# A minibinder at the strand edge of ARL3

Target, ADP-ribosylation factor-like protein 3 (ARL3): MGLLSILRKLKSAPDQEMRILLLGLDNAGKTTLLKQLASEDISHITPTQGFNIKSVQSQGFKLNVWDIGGQRKIRPYWRNYFENTDILIYVIDSADRKRFEETGQELAELLEEEKLSCVPVLIFANKQDLLTAAPASEIAEGLNLHTIRDRVWQIQSCSALTGEGVQDGMNWVCKNVNAKKK

Starting binder, 74 residues: RIIQEVPVSDDVVVVLKEEDGKPKLYIYSPDLSPVLISSDLNNEFEATPIDENSVWVSAKDKKGRYFFYFIEWQ

Modelled complex:
Amino acid sequence: MGLLSILRKLKSAPDQEMRILLLGLDNAGKTTLLKQLASEDISHITPTQGFNIKSVQSQGFKLNVWDIGGQRKIRPYWRNYFENTDILIYVIDSADRKRFEETGQELAELLEEEKLSCVPVLIFANKQDLLTAAPASEIAEGLNLHTIRDRVWQIQSCSALTGEGVQDGMNWVCKNVNAKKK
Amino acid sequence: RIIQEVPVSDDVVVVLKEEDGKPKLYIYSPDLSPVLISSDLNNEFEATPIDENSVWVSAKDKKGRYFFYFIEWQ
């Protein structure tokens, strides 16, 4: 079962879209996850003169994606993306220890946003295919994830490149998508 | 003629144009031929740069269905 099929099953109502944020620092692996998602649909792949375009019909979800941290000047404009969010997925490069403090601070600030109050959070400890990758337990301790008390959350080891662990993380999402608490 | 334009890198833009009364979504670079992304859209789209050479584009068709486009270039 692939990422796209899991996302399509997250319906909250027949006429409502499931709103999903996919966030993380640059180079965390969000691009690799999006490539996987786009490759699961049999729809059109257009290799053209310098652009490669993959298209996906969402069938009941809206996926909003951006690099966190580098877009501080446009943070007020992000509030349109936070509104009515059902799930936050946060991606971490497990092999980039130099940026663990930075990504931990960005995640902490994100979880303080009122419009994301009680939104369930899946944290992908990505790039576990790399020998230098920190285990998910080390990341959880270093980022103080166990202090999160105001929502359900999970950290999931994965490799977006190989696909390992991605389905397990998304299965958690399926079980928790309506677990908003205040 | 141009309805909306979003720069996504130094040289690359995503543009919604009206052509013959129909909205059409293109990706442009000065060094590359324009490429049609879709011609079945409502008059809105969103484009989010993912890294220096890729963009995530979302748009609704006229029936309200979301399509996502992962676009990358060299």
């Amino acid at each position: 079962m692939g990422l796209l099929s899991i996302l399509r099953k997250l319906k909250s109502a027949p006429d409502q879209e499931m709103r999903i944020l996919l966030l993380g620092l640059d180079n965390a692996g969000k691009t690799t996850l999006l490539k996987q998602l786009a490759s699961e649909d049999i729809s059109h792949i257009t290799p053209t003169q310098g652009f490669n375009i993959k298209s996906v019909q969402s069938q009941g979800f809206k996926l909003n994606v951006w690099d966190i941290g580098g877009q501080r000047k446009i943070r007020p404009y992000w509030r349109n993306y936070f509104e009515n969010t059902d799930i936050l997925i946060y991606v971490i490069d497990s092999a980039d220890r130099k940026r663990f403090e930075e990504t931990g601070q960005e995640l902490a600030e994100l979880l303080e946003e009122e419009k994301l109050s009680c939104v369930p959070v899946l944290i992908f400890a990505n790039k576990q295919d790399l020998l230098t990758a920190a285990p998910a337990s080390e990341i959880a301790e270093g980022l103080n994830l166990h202090t999160i008390r105001d929502r359900v959350w999970q950290i999931q080891s994965c490799s977006a490149l190989t696909g390992e662990g991605v389905q397990d993380g998304m299965n958690w999402v399926c079980k928790n998508v309506n677990a908003k608490k205040k | 003629r141009i309805i909306q334009e979003v720069p996504v890198s130094d040289d690359v833009v995503v543009v919604l144009k009206e052509e013959d009364g129909k909205p059409k979504l293109y990706i442009y670079s000065p060094d590359l031929s324009p490429v049609l992304i879709s011609s079945d859209l409502n008059n809105e789209f969103e484009a989010t740069p993912i890294d220096e050479n890729s963009v995530w584009v979302s748009a609704k068709d006229k029936k309200g269905r979301y399509f996502f486009y992962f676009i990358e270039w060299q």

The site centred on target strand residues F51 to W66, flanked by a helix bearing T31, L34 and K35. The binder's last strand paired with the target's backbone, while nonpolar side chains gathered around target F51. All structures and binding changes here were predicted by computer, not measured.

Each design was built from, and compared with, the best so far, called the reference. Edited positions are always the binder's.

## The helix face and strand pairing

The outcome of I to M at position 50 was a predicted improvement. M50 kept isoleucine's contacts with target T31 and L34 and added K30 and V65. Its longer, flexible chain probably filled this surface better, although binder D51 and W56 lost hydrogen bonds. This design became the reference.

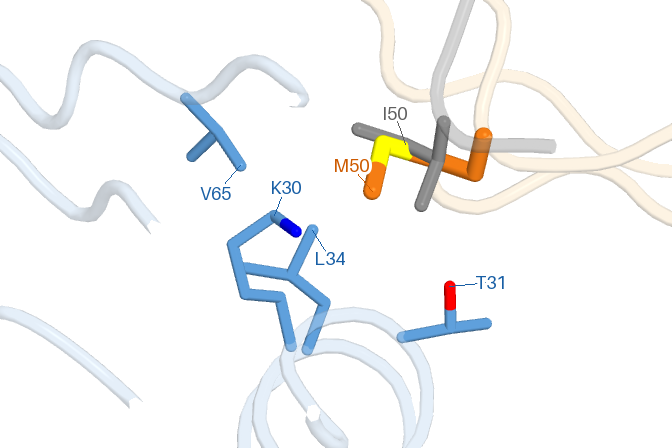
I to M at position 50 beside target K30, T31, L34 and V65, with the old side chain gray, the new orange and the target blue. Dashes in these pictures mark polar contacts in a single prediction; the text follows the consensus of the predictions, so the two can differ.

For L to I at position 36, T to F at 48 and F to V at 68, the predicted effect on binding was strongly unfavorable. No reliable complex emerged. Valine may have been too small to replace F68 against target F61, K62 and L63, or phenylalanine too bulky beside target W66.

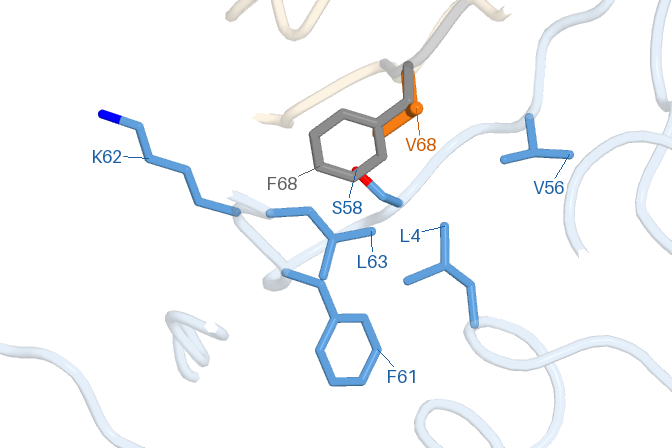
F to V at position 68 near target V56, S58, F61, K62 and L63.

Combining L to K at position 32, D to E at 51, S to V at 58 and Y to F at 69 was a step forward in predicted binding. The longer E51 hydrogen-bonded to the backbone of target N27, despite nearby acidic D26 and D67. V58 settled against target K62, which serine had only grazed. K32 gave up contacts with target Q49 and F51, and F69 with target I53. No single edit could be credited, and all entered the reference.

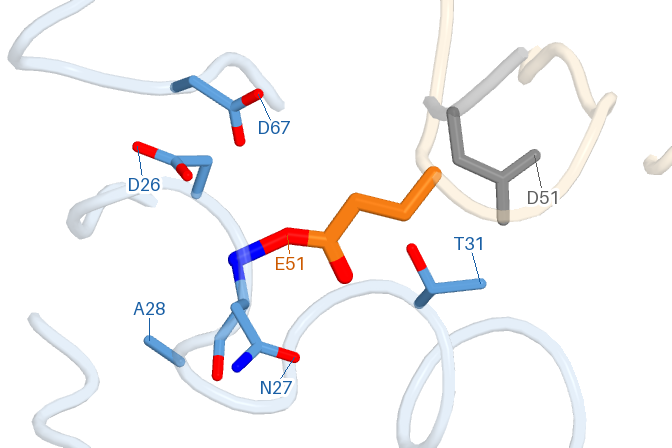
D to E at position 51 near target D26, N27, T31 and D67.

Once E to R at position 51, F to T at 69 and F to V at 70 were introduced, predicted binding became much weaker. Arginine might have suited the target's acidic patch, but no dependable arrangement was found. Removing the rings lying against target S55 and the helix may have outweighed any benefit.

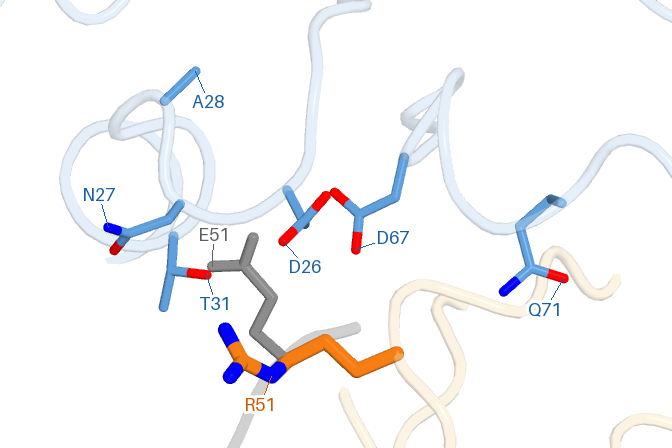
E to R at position 51 near target D26, N27 and D67.

## The rim

Predicted affinity following P to N at position 23, E to S at 44 and K to R at 60 turned out higher. Neither 23 nor 44 contacted the target steadily, before or after. R60 formed a salt bridge with target E17 that lysine had not, a plausible but unisolated source of the gain. This design became the reference.

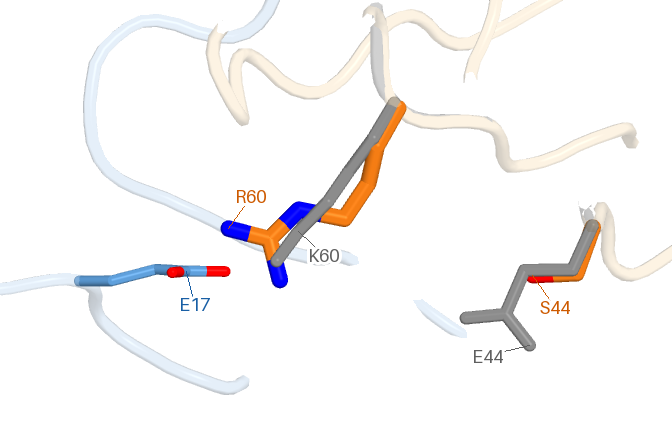
K to R at position 60 and E to S at 44, with target E17.

With K to R at position 24, Y to F at 28 and D to K at 40, predicted binding held about level. Positions 24 and 40 stayed clear of the target, and either ring at 28 only brushed target F51. The reference stood.

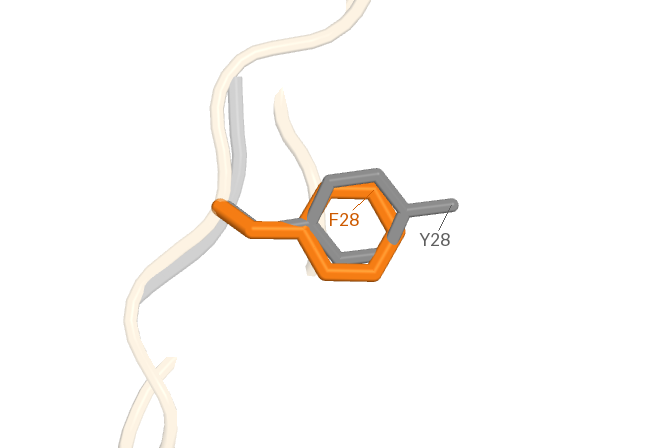
Y to F at position 28, with no target residue close enough to draw.

## The paired strand and the K62 patch

The outcome of K to R at position 32, I to E at 71, E to M at 72 and Q to R at 74 was a large predicted loss. The binder could not be placed reliably. I71 had covered target F51 and I53, a poor setting for a charge, and methionine could not replace the salt bridges from E72 to target K35 and K54.

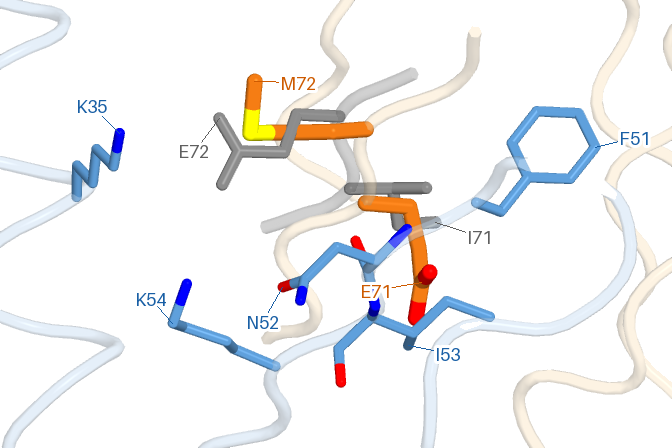
E to M at position 72 and I to E at 71, laid onto the earlier design's pose near target K35, F51, I53 and K54.

For Y to P at position 28, E to F at 46 and F to W at 69, the computed effect on binding was very unfavorable. The complex was left uncertain. Phenylalanine could not reproduce the salt bridge from E46 to target K62, and proline may have disrupted the binder's own strand.

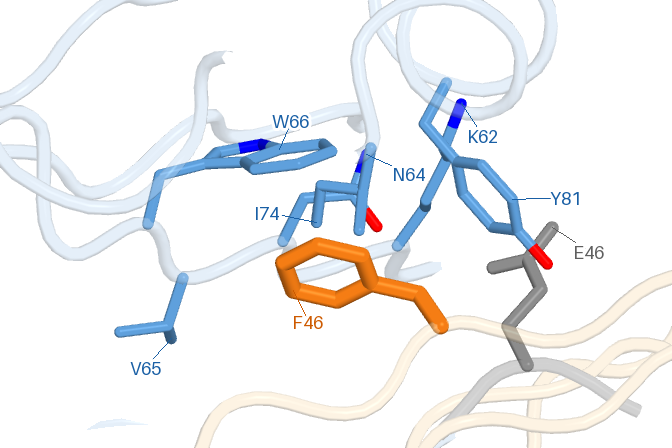
E to F at position 46 near target K62, N64 and Y81.

Combining K to L at position 32, Y to W at 66 and F to N at 68 was a long step backward in predicted binding. L32 regained target F51, but W66 lost hydrogen bonds to target E17 and the S58 backbone. N68 kept the strand pairing and hydrogen-bonded to the backbone of target L63, yet shed the ring's broad contacts from target V56 to L63. Polar bonding apparently could not replace that nonpolar cover.

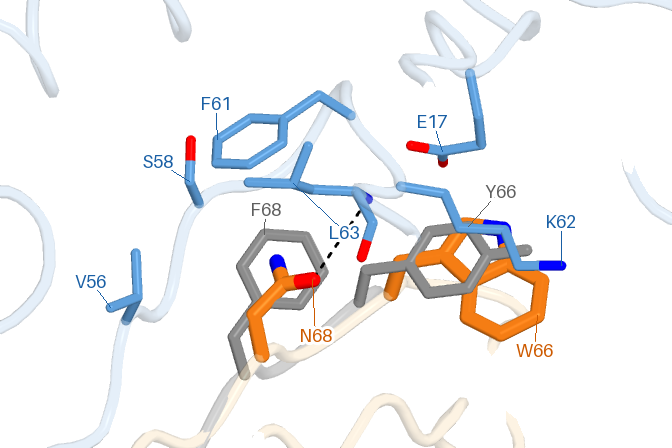
F to N at position 68 and Y to W at 66 near target E17, V56, F61, K62 and L63.

Once E to P at position 46, E to L at 51 and Y to W at 66 were introduced, predicted binding became far weaker. No trustworthy complex remained to inspect. The edits removed polar groups that had engaged target K62, N27 and E17, respectively, and any of these losses could have mattered.

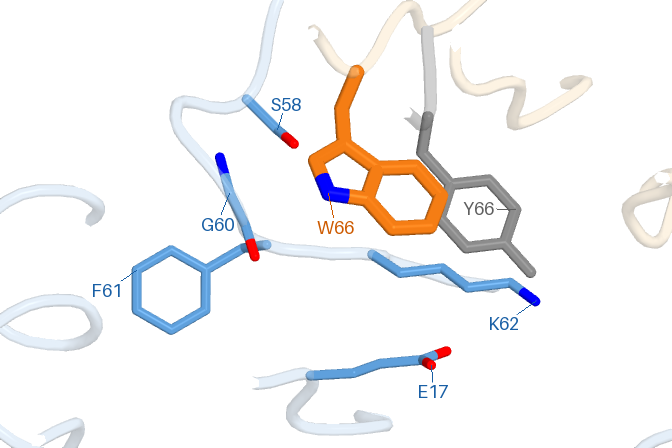
Y to W at position 66 near target E17, S58 and K62.

## An outer loop and the charged contacts

Predicted affinity following D to K at position 40 alone was essentially unchanged. Neither side chain engaged the target, which probably explained why reversing the charge mattered little. The edit was not kept.

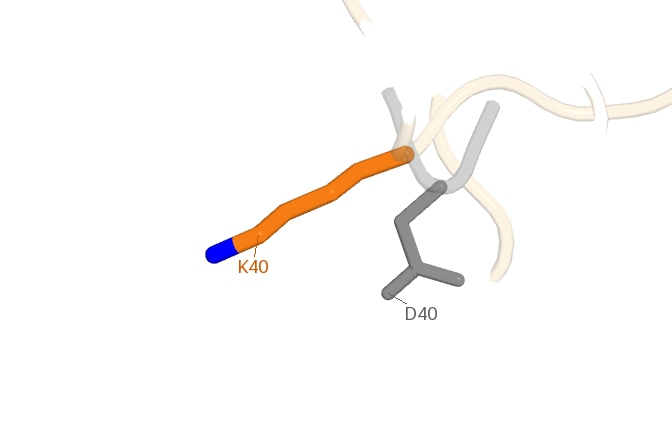
D to K at position 40, with no target residue near enough to show.

With E to R at position 46 alone, predicted binding worsened sharply. R46 still hydrogen-bonded to target N64 and touched Y81, but the salt bridge to target K62 gave way to neighbouring positive charges. The bridge from binder R60 to target E17 also vanished. Charge pairing appeared to be what this position needed.

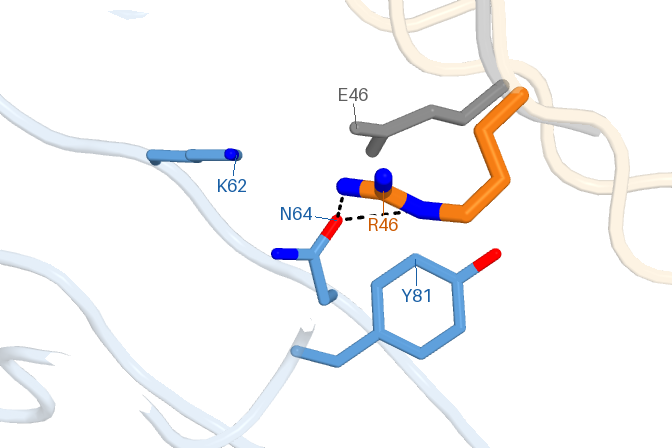
E to R at position 46 beside target K62, N64 and Y81.

The outcome of S to T at position 29, E to R at 46 and F to Y at 67 was a heavy predicted loss. T29 loosened from target F51, while Y67 stayed against target Q57. R46 hydrogen-bonded to target Y81, but the bridges to target K62 and E17 were again missing, consistent with the single edit.

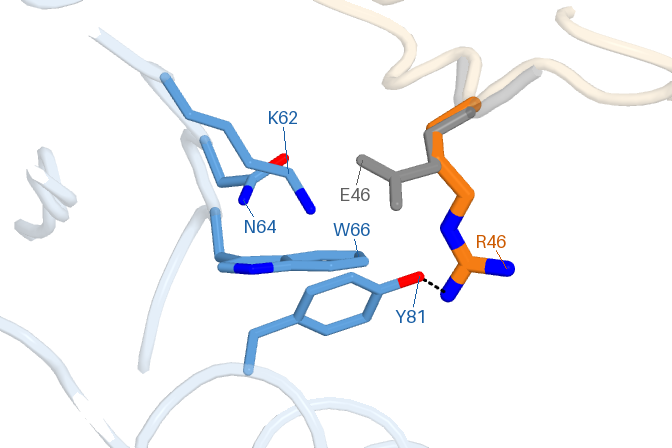
E to R at position 46 near target K62, N64, W66 and Y81.

## The aromatic row

For E to K at position 51, Y to I at 66, F to L at 67 and F to L at 68, the predicted effect on binding was strongly unfavorable. No settled binding mode emerged. The rings had spread over target E17, Q57 and F61 to L63, and smaller aliphatic chains probably covered that surface poorly.

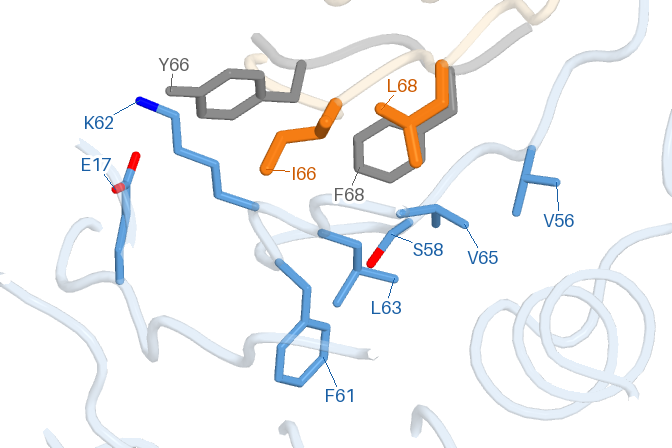
Y to I at position 66 and F to L at 68 near target E17, F61, K62 and L63.

Combining I to K at position 37, E to D at 51 and F to Y at 70 fell far behind the reference in predicted binding. K37 abandoned target I53, the shorter D51 no longer reached target N27, and binder E72 lost its bridge to target K54. Y70 preserved phenylalanine's contacts, so suspicion fell mainly on the other edits.

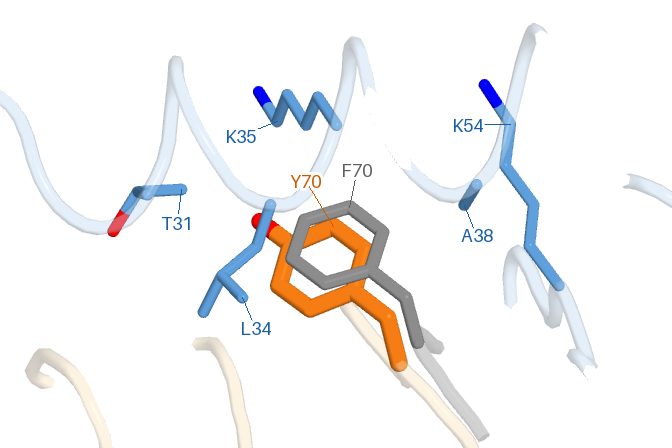
F to Y at position 70 near target T31, L34 and K35.

## The whole interface

The fifth design was the best, with a confidently modelled interface and far better predicted binding than the start. It carried N23, K32, S44, M50, E51, V58, R60 and F69.

Final binder: RIIQEVPVSDDVVVVLKEEDGKNKLYIYSPDKSPVLISSDLNNSFEATPMEENSVWVVARDKKGRYFFFFIEWQ

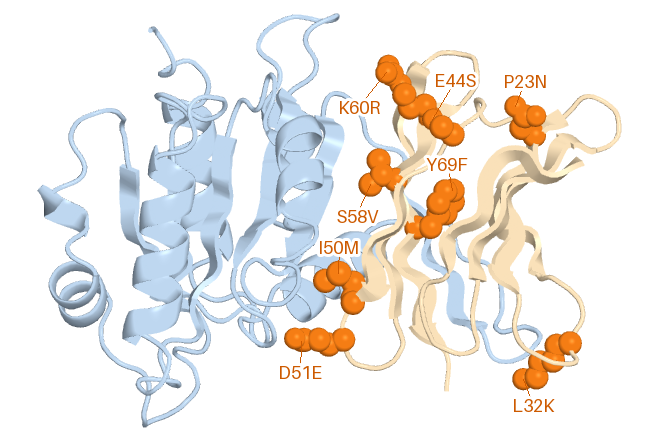
The final complex, with the target pale blue, the binder pale orange and side chains differing from the start as orange spheres.

The predictions favored a binder strand paired with target N52 to S58, bearing aromatic side chains at 66 to 70 and nonpolar cover for target F51 and I53 from positions such as 37 and 71. The clearest preferences, each isolated by a single edit, were methionine over isoleucine at 50, against the target helix, and glutamate over arginine at 46, opposite target K62.

Grouped edits more tentatively favored arginine at 60 for target E17, glutamate at 51 for target N27, valine at 58 for target K62, and glutamate at 72 for target K35 and K54. The changes to avoid, by these predictions, were removing the acid at 46, shrinking the aromatic row and placing charges on the nonpolar patch.